# Mutational analysis of a minibinder against a Lentibacillus DUF4258 protein

The target is a DUF4258 domain-containing protein from Lentibacillus, possibly one domain of it: MIKYFQRNNWKGNVKGKGDKKLDILKTIKKNIITGKWWFSAHALKKCDEREIDIEKLVISLIEGEIIEDYPDDPRGHSCLILSYIKNQSVHTVCAIKDGSAIFITAYYPEPLNG

The starting design is a helical minibinder of 88 residues: DEELQRVLRIAVEALQAGPEEKRKKVETVTEMALKSDDPILKRQVLRFYRSLIEGARDDPKLAEEYLEELENVAKGIGEDAAEYLAYQ

Modelled complex:
């Protein structure tokens, strides 16, 4: 049985040693502030379908926090960021590409199925 | 898709701008929506107006100006403004 999510408590706390996780988050937030970001075509379509206000989403990420880190993502290092538009939580998958933040998808976790 | 990315960037900049620069950026975004054939761009601009109206809740005159602009843009692009103002 491959251990992916079943009953494993997360023992590899990347925050315990993880200046790298904070570094990617700092980089993403800096890119948002300096305008070095863009949305993938997939993300644009999903935000439209899910009625996510993109300008509010981008601004919400300035106060966001990483809830999952994917350093070995085949598409490149990416992470899942939690932020809030008003009182509604939103999940955004973000990566760094060529020094810019790229937003790969976004969705409202329950009840909005992404 | 470069046009949509530019509209989104200007919209984000507008939400962070002071009043004078915000007005100019809102005008730019509106002109781009009226000229575009991209339905995703058009709908995102209407959602942007919804954000502007919400942000102006303590300035009724400005909120009314944004509402009038939303209604005009929605007509210009064939959308129903009420769908973007629904839920109270």

The site on the target has a strand segment, Trp37 to Phe39, beside a hydrophobic surface formed by Leu44, Ile54, Val58 and Ile59. A charged edge runs alongside, with acidic Asp48, Asp53 and Glu55 and basic Lys56. Helix 1 of the binder lies against the strand and the hydrophobic surface, while helix 3 faces the charged edge.

None of these binders has been made or assayed, and all structures and binding effects are computed. Every mutation is in the binder, and each mutant is compared with the parent, the best design up to that point.

## The strand and the charged edge

The Gln5Asn/Glu69Asn mutant is predicted to form a better interface than the starting design, and becomes the parent. Asn5, a methylene shorter than glutamine, still touches the target's Trp38 and Phe39 and hydrogen-bonds to the Phe39 backbone. Position 69 stays clear of the target. Elsewhere, the binder's Gln44 gains a hydrogen bond to the target's Ile54 backbone, while its Ser51 loses one to Asp53. Neither mutation can be credited alone.

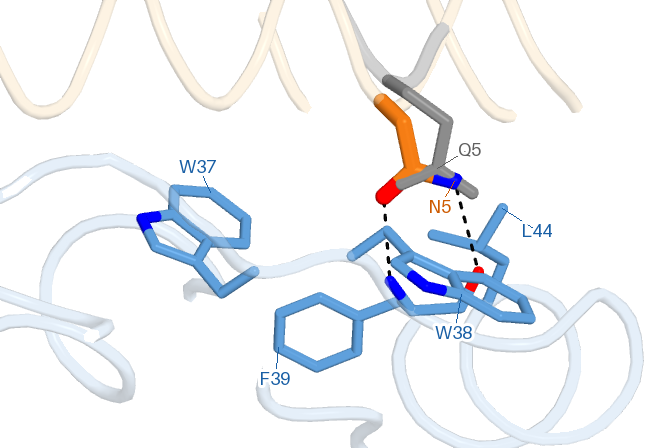
Gln5Asn beside target Trp37, Trp38, Phe39 and Leu44, with the old side chain gray, the new one orange and the target's residues blue. Here and below, any dashes link polar atoms that lie close in one sampled model; the text goes by what most predictions agree on, which may be fewer bonds.

Gln16Arg/Asp37Lys/Leu41Met is expected to bind about as strongly as the parent, which is retained. Gln16 only grazes the target's Ile59 and Ile62, whereas arginine, with its longer aliphatic stem, rests against Ile59. Binder positions 37 and 41 make no lasting contact before or after.

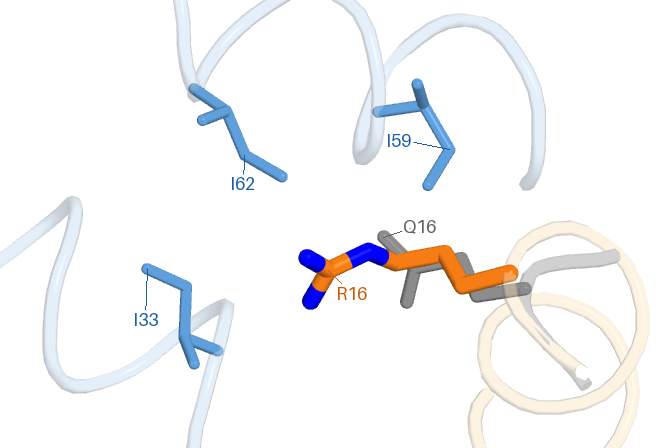
Gln16Arg with target Ile33, Ile59 and Ile62.

Placed in the parent, Arg9Leu/Arg43Glu/Arg50Leu shifts predicted binding sharply for the worse. The mutant cannot be positioned reliably, so only the old contacts are informative. Arg9 hydrogen-bonds to the target's Trp37 backbone, and Arg43 and Arg50 form salt bridges with its Asp48 and Asp53. Leucine can supply neither interaction, and Glu43 would probably repel Asp48.

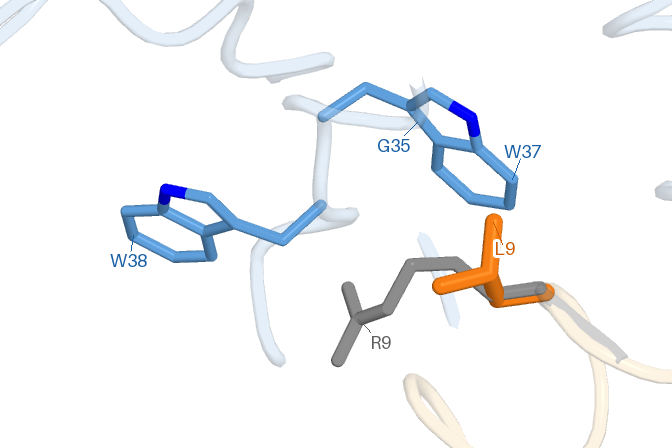
Arg9Leu, laid onto the parent's pose, with target Gly35, Trp37 and Trp38.

The interface of Arg43Asn/Ser51Asp is likely worse than the parent's. Asn43 reduces the salt bridge with the target's Asp48 to a hydrogen bond. Ser51 hydrogen-bonds to the target's Glu55 and Lys56; aspartate instead pairs with Lys56, which loses its bridge to the binder's Glu54. Asp51 also sits near the target's Asp53 and Glu55, so it plausibly adds repulsion while merely exchanging one ion pair for another.

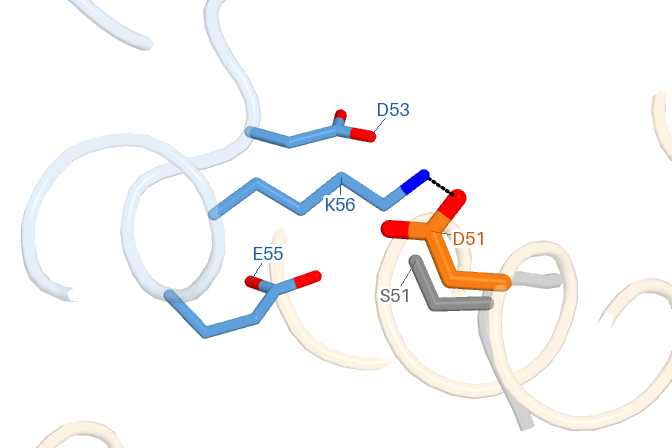
Ser51Asp with target Asp53, Glu55 and Lys56.

## The hydrophobic surface and its rim

Arg9Tyr/Leu15Gln/Ile40Gln is predicted to bind far more weakly than the parent, and its placement is uncertain. It removes the arginine that bonds to the target's Trp37 backbone. It also puts polar amides where Leu15 lies against the target's Glu55 and Ile59, and where Ile40 meets its Asp48. Any of these changes could contribute.

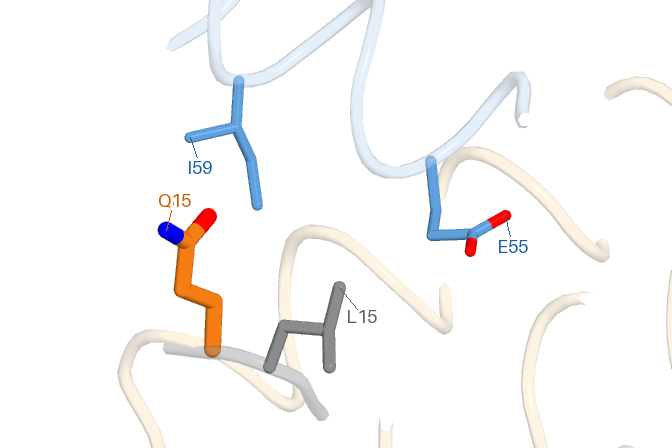
Leu15Gln, laid onto the parent's pose, with target Glu55 and Ile59.

Introducing Gln16Arg/Leu34Asp/Glu83Lys shifts computed binding favorably, and all three mutations pass into the new parent. Arg16 again settles against the target's Ile59, and position 34 remains outside the interface. In helix 5, Glu83 has no steady partner, but lysine forms a salt bridge with the target's Glu51. Since Arg16 also appears in a neutral mutant, this charge reversal is an attractive explanation, though it is not isolated.

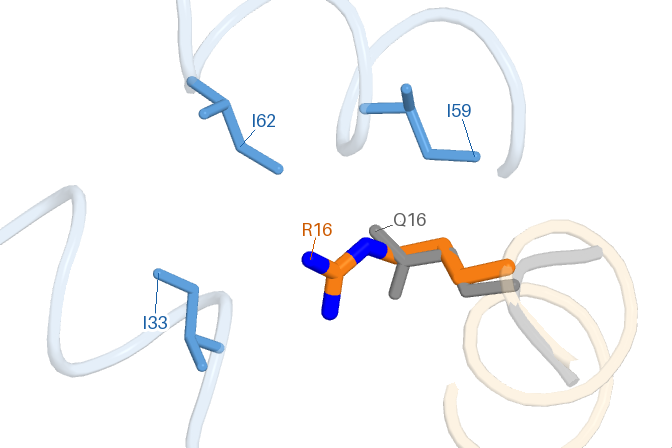
Gln16Arg with target Ile33, Ile59 and Ile62.

## Hydrogen bonds to the target backbone

Asn5Gln/Arg9Glu likely gives a far poorer interface than the parent. Gln5 keeps the bond to the target's Phe39 backbone and adds one to that of Trp37. Glu9 still touches Trp37 but loses arginine's hydrogen bond to it. A carboxylate cannot donate to a backbone carbonyl, which may account for part of the decline.

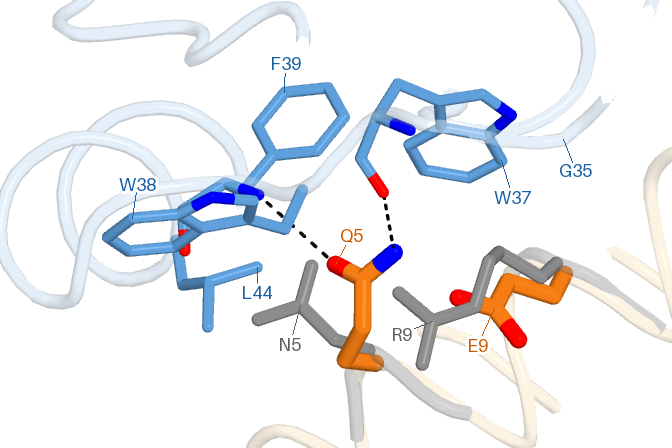
Asn5Gln and Arg9Glu with target Gly35, Trp37, Trp38, Phe39 and Leu44.

The Arg9Val/Gln44Leu mutant is modelled as a weaker binder than the parent. Val9 touches the target's Trp37 without hydrogen-bonding to it. The binder's Gln44 lies against the target's Ile54 and bonds to the backbone of Ile52 and Ile54, whereas leucine only brushes Ile54 and Glu55. Both mutations thus give up backbone bonds without gaining new packing partners.

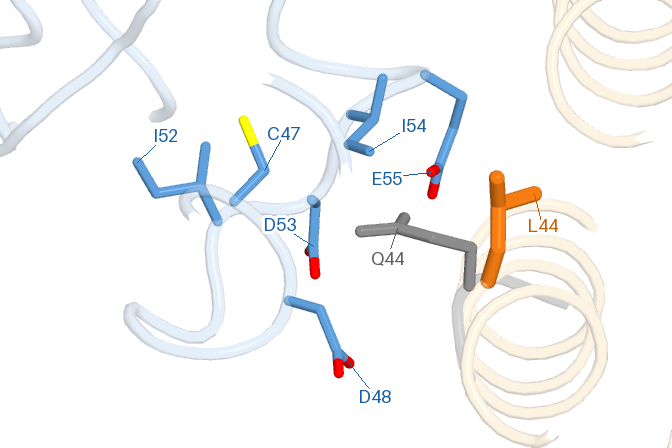
Gln44Leu with target Cys47, Asp48 and Ile52 to Glu55.

In the parent, Arg9Lys/Arg43Leu/Glu54Asp is predicted to impair binding severely. Lys9 preserves the bond to the target's Trp37 backbone and adds one to Gly35, while Asp54 keeps the salt bridges to its Lys56 and Lys86. Leu43, however, loses the target's Asp48. The binder shifts, with Ile40 leaving Asp48 and Gln44 losing its backbone bonds, which suggests that Arg43 helps seat helix 3.

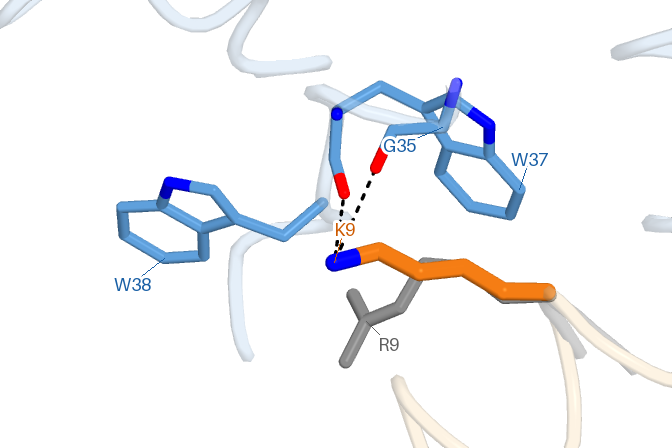
Arg9Lys with target Gly35, Trp37 and Trp38.

The computed interface of Asn5Val/Gln44Met/Glu54Asp is much worse than the parent's. Val5 still meets the target's Trp38 but cannot bond to the Phe39 backbone. Met44 loses glutamine's backbone bonds and hardly reaches the target's Glu55, while Asp54 retains its salt bridges. The binder's Leu8 and Val12 gain contact with the target's Phe39 and Ile59, respectively, apparently without making up for the losses.

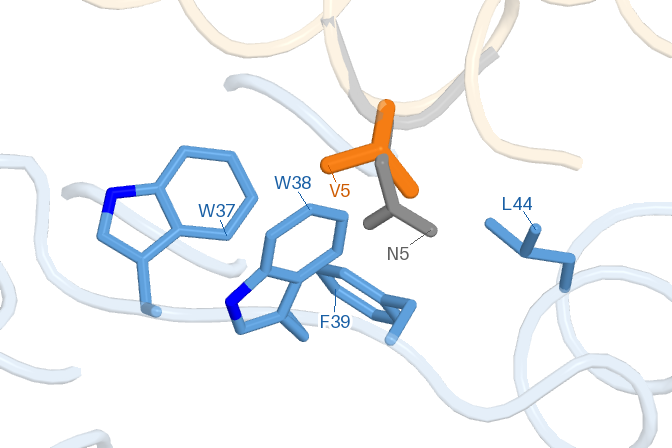
Asn5Val with target Trp37, Trp38, Phe39 and Leu44.

Asn5Gln/Asp34Leu/Asn69Glu, which restores three starting residues, is expected to bind more weakly than the parent. Gln5 keeps the Trp38 contact and the Phe39 backbone bond on the target, and now rests against Phe39 too. Positions 34 and 69 stay out of contact, and the binder's Arg47 gains a bond to the target's Asp48 backbone. These contacts do not explain the decline.

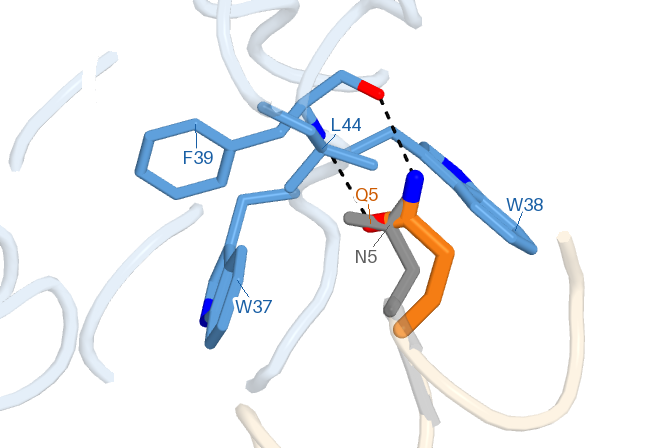
Asn5Gln with target Trp37, Trp38, Phe39 and Leu44.

## The center of the site and its flanks

Adding Val12Leu/Gln44Phe/Glu54Gln to the parent moves predicted binding strongly in the unfavorable direction. Leu12 keeps valine's target partners, Trp37, Glu55 and Val58. Phe44 loses the backbone bonds and only skims the target's Glu55, and uncharged Gln54 gives up its Lys56 and Lys86. The binder's Leu15 also parts from the target's Ile59, and Arg47 loses its bridge to Asp48. New contacts from binder Asp1 and Leu8 to target Ala41 and Phe39 seem insufficient compensation.

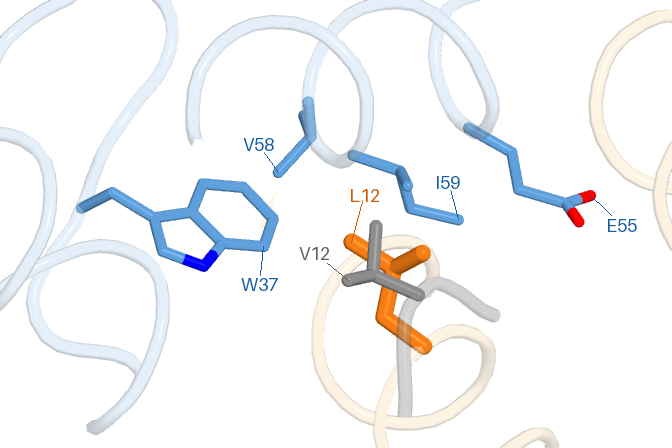
Val12Leu with target Trp37, Glu55, Val58 and Ile59.

The Leu8Phe/Arg43Ala interface is likely far inferior to the parent's, and no dependable arrangement of the complex emerges. Leu8 sits against the target's Trp37 and Ile54, where a phenyl ring may be too bulky. Alanine also removes the bridge to the target's Asp48, however, so crowding remains conjecture.

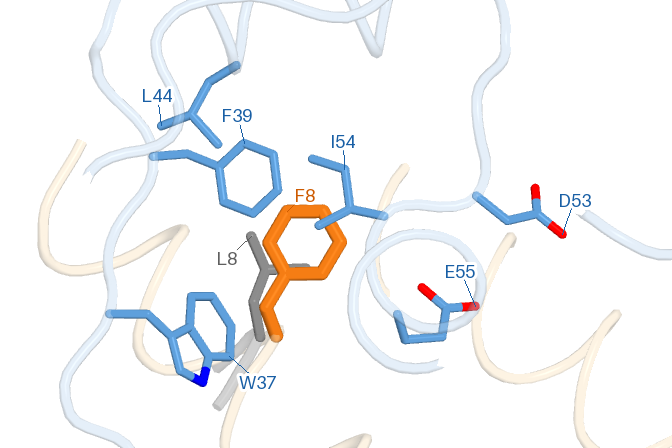
Leu8Phe, laid onto the parent's pose, with target Trp37, Phe39, Leu44 and Asp53 to Glu55.

Ala11Ser/Arg43His/Arg50Tyr is computed to bind much less strongly than the parent. Ser11 turns a marginal contact with the target's Glu55 into a hydrogen bond, but His43 and Tyr50 lose its Asp48 and Asp53. The binder's Ile40 also leaves Asp48, its Gln44 trades the backbone bonds for one to Glu55, and its Arg16 reaches the target's Ile62. The acidic edge appears to need positive charge, which tyrosine lacks and histidine seldom carries at neutral pH.

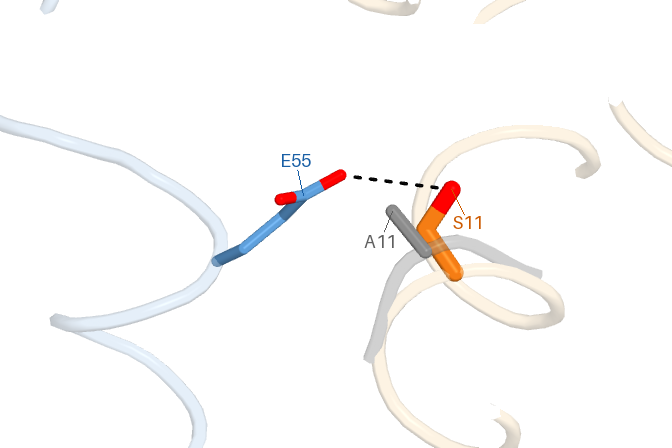
Ala11Ser with target Glu55.

Asn5Gln/Arg16Gln shifts the parent's modelled binding unfavorably. Gln5 maintains the bond to the target's Phe39 backbone, and Gln16 touches its Ile59 as arginine does, so the contacts offer no clear cause. Every mutant that restores Gln5 is predicted to be weaker, which is consistent with a preference for asparagine, although other mutations always accompany it.

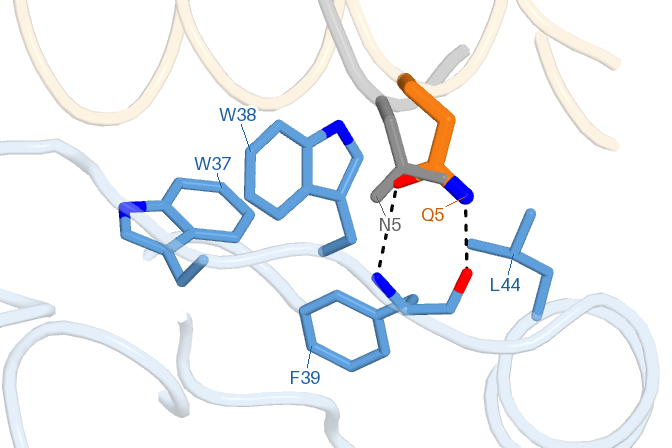
Asn5Gln with target Trp37, Trp38, Phe39 and Leu44.

The interface of Asp1Lys/Leu8Ala/Gln44Asn is likely about equal to that of the parent, which remains in place. Lys1 firms up a slight contact with the target's Leu44, and Ala8 still meets its Trp37 and Ile54. Asn44 stays against Ile54 without the backbone bonds, and the binder's Ser51 loses its bond to Glu55. Binder Leu4, Ala11 and Val12 gain packing with target Ile54, Glu55 and Ile59, respectively, perhaps offsetting these losses. The Gln44 bonds therefore seem dispensable in this combination.

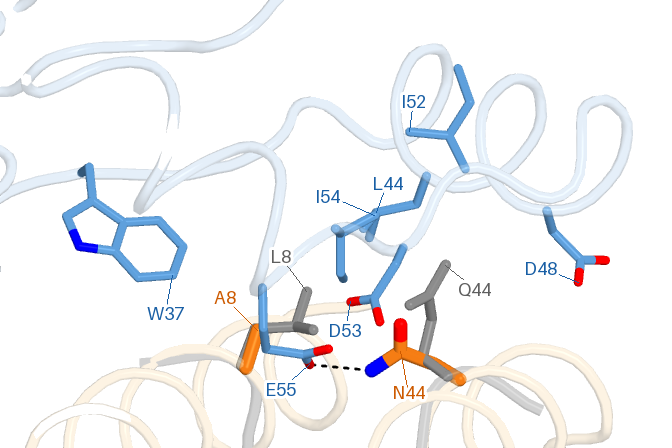
Gln44Asn and Leu8Ala with target Trp37, Leu44, Asp48 and Ile52 to Glu55.

Asn5Ile/Arg9Leu/Gln44Met is predicted to be a far weaker binder than the parent. Ile5 spreads over the target's Trp38, Phe39 and Leu44, and Leu9 covers its Gly35 and Trp37, but Met44 only grazes Ile54 and Glu55. All three positions lose their backbone hydrogen bonds, and broader nonpolar contact along the strand does not appear to replace them.

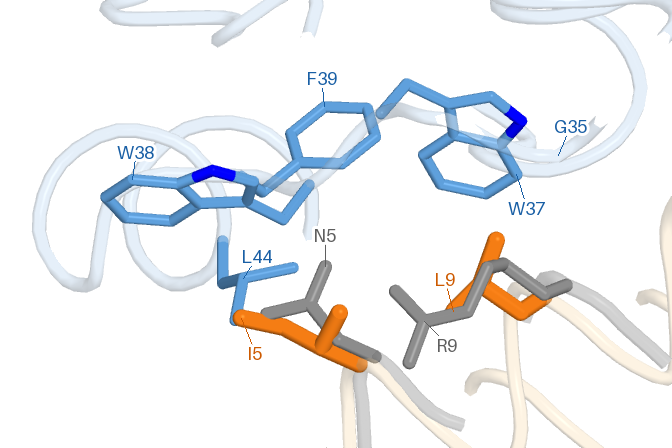
Asn5Ile and Arg9Leu with target Gly35, Trp37, Trp38, Phe39 and Leu44.

## What the target asks of a binder

The best design carries Gln5Asn/Gln16Arg/Leu34Asp/Glu69Asn/Glu83Lys. It is predicted to bind far better than the starting design, with a confidently modelled interface.

Its sequence is: DEELNRVLRIAVEALRAGPEEKRKKVETVTEMADKSDDPILKRQVLRFYRSLIEGARDDPKLAEEYLENLENVAKGIGEDAAKYLAYQ

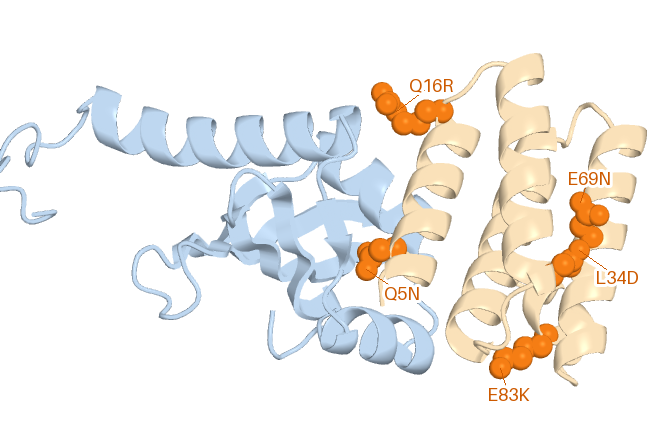
The final complex, with the target pale blue, the binder pale orange and the side chains that differ from the start as orange spheres.

Because every mutant combines changes, preferences at single positions are inferences. On helix 1, the predictions favor hydrogen-bond donors facing the target's strand: Asn5 for the Phe39 backbone and Arg9 for that of Trp37. The binder's aliphatic Leu4, Leu8, Val12 and Leu15 cover the hydrophobic surface, with Arg16 at its rim. Alanine at position 8 is tolerated in one combination.

Along the charged edge, the predictions favor complementary charges. Binder Arg43 and Arg47 pair with target Asp48, Arg50 with Asp53, and Lys83 with Glu51, while binder Glu54 meets target Lys56 and Lys86. Position 44 suits an amide lying against the target's Ile54, and position 51 a neutral serine that bonds to its Glu55.

The predictions argue against replacing Arg9 or Arg43, placing hydrophobic side chains at positions 5 or 44, and bringing a carboxylate close to the target's acidic residues.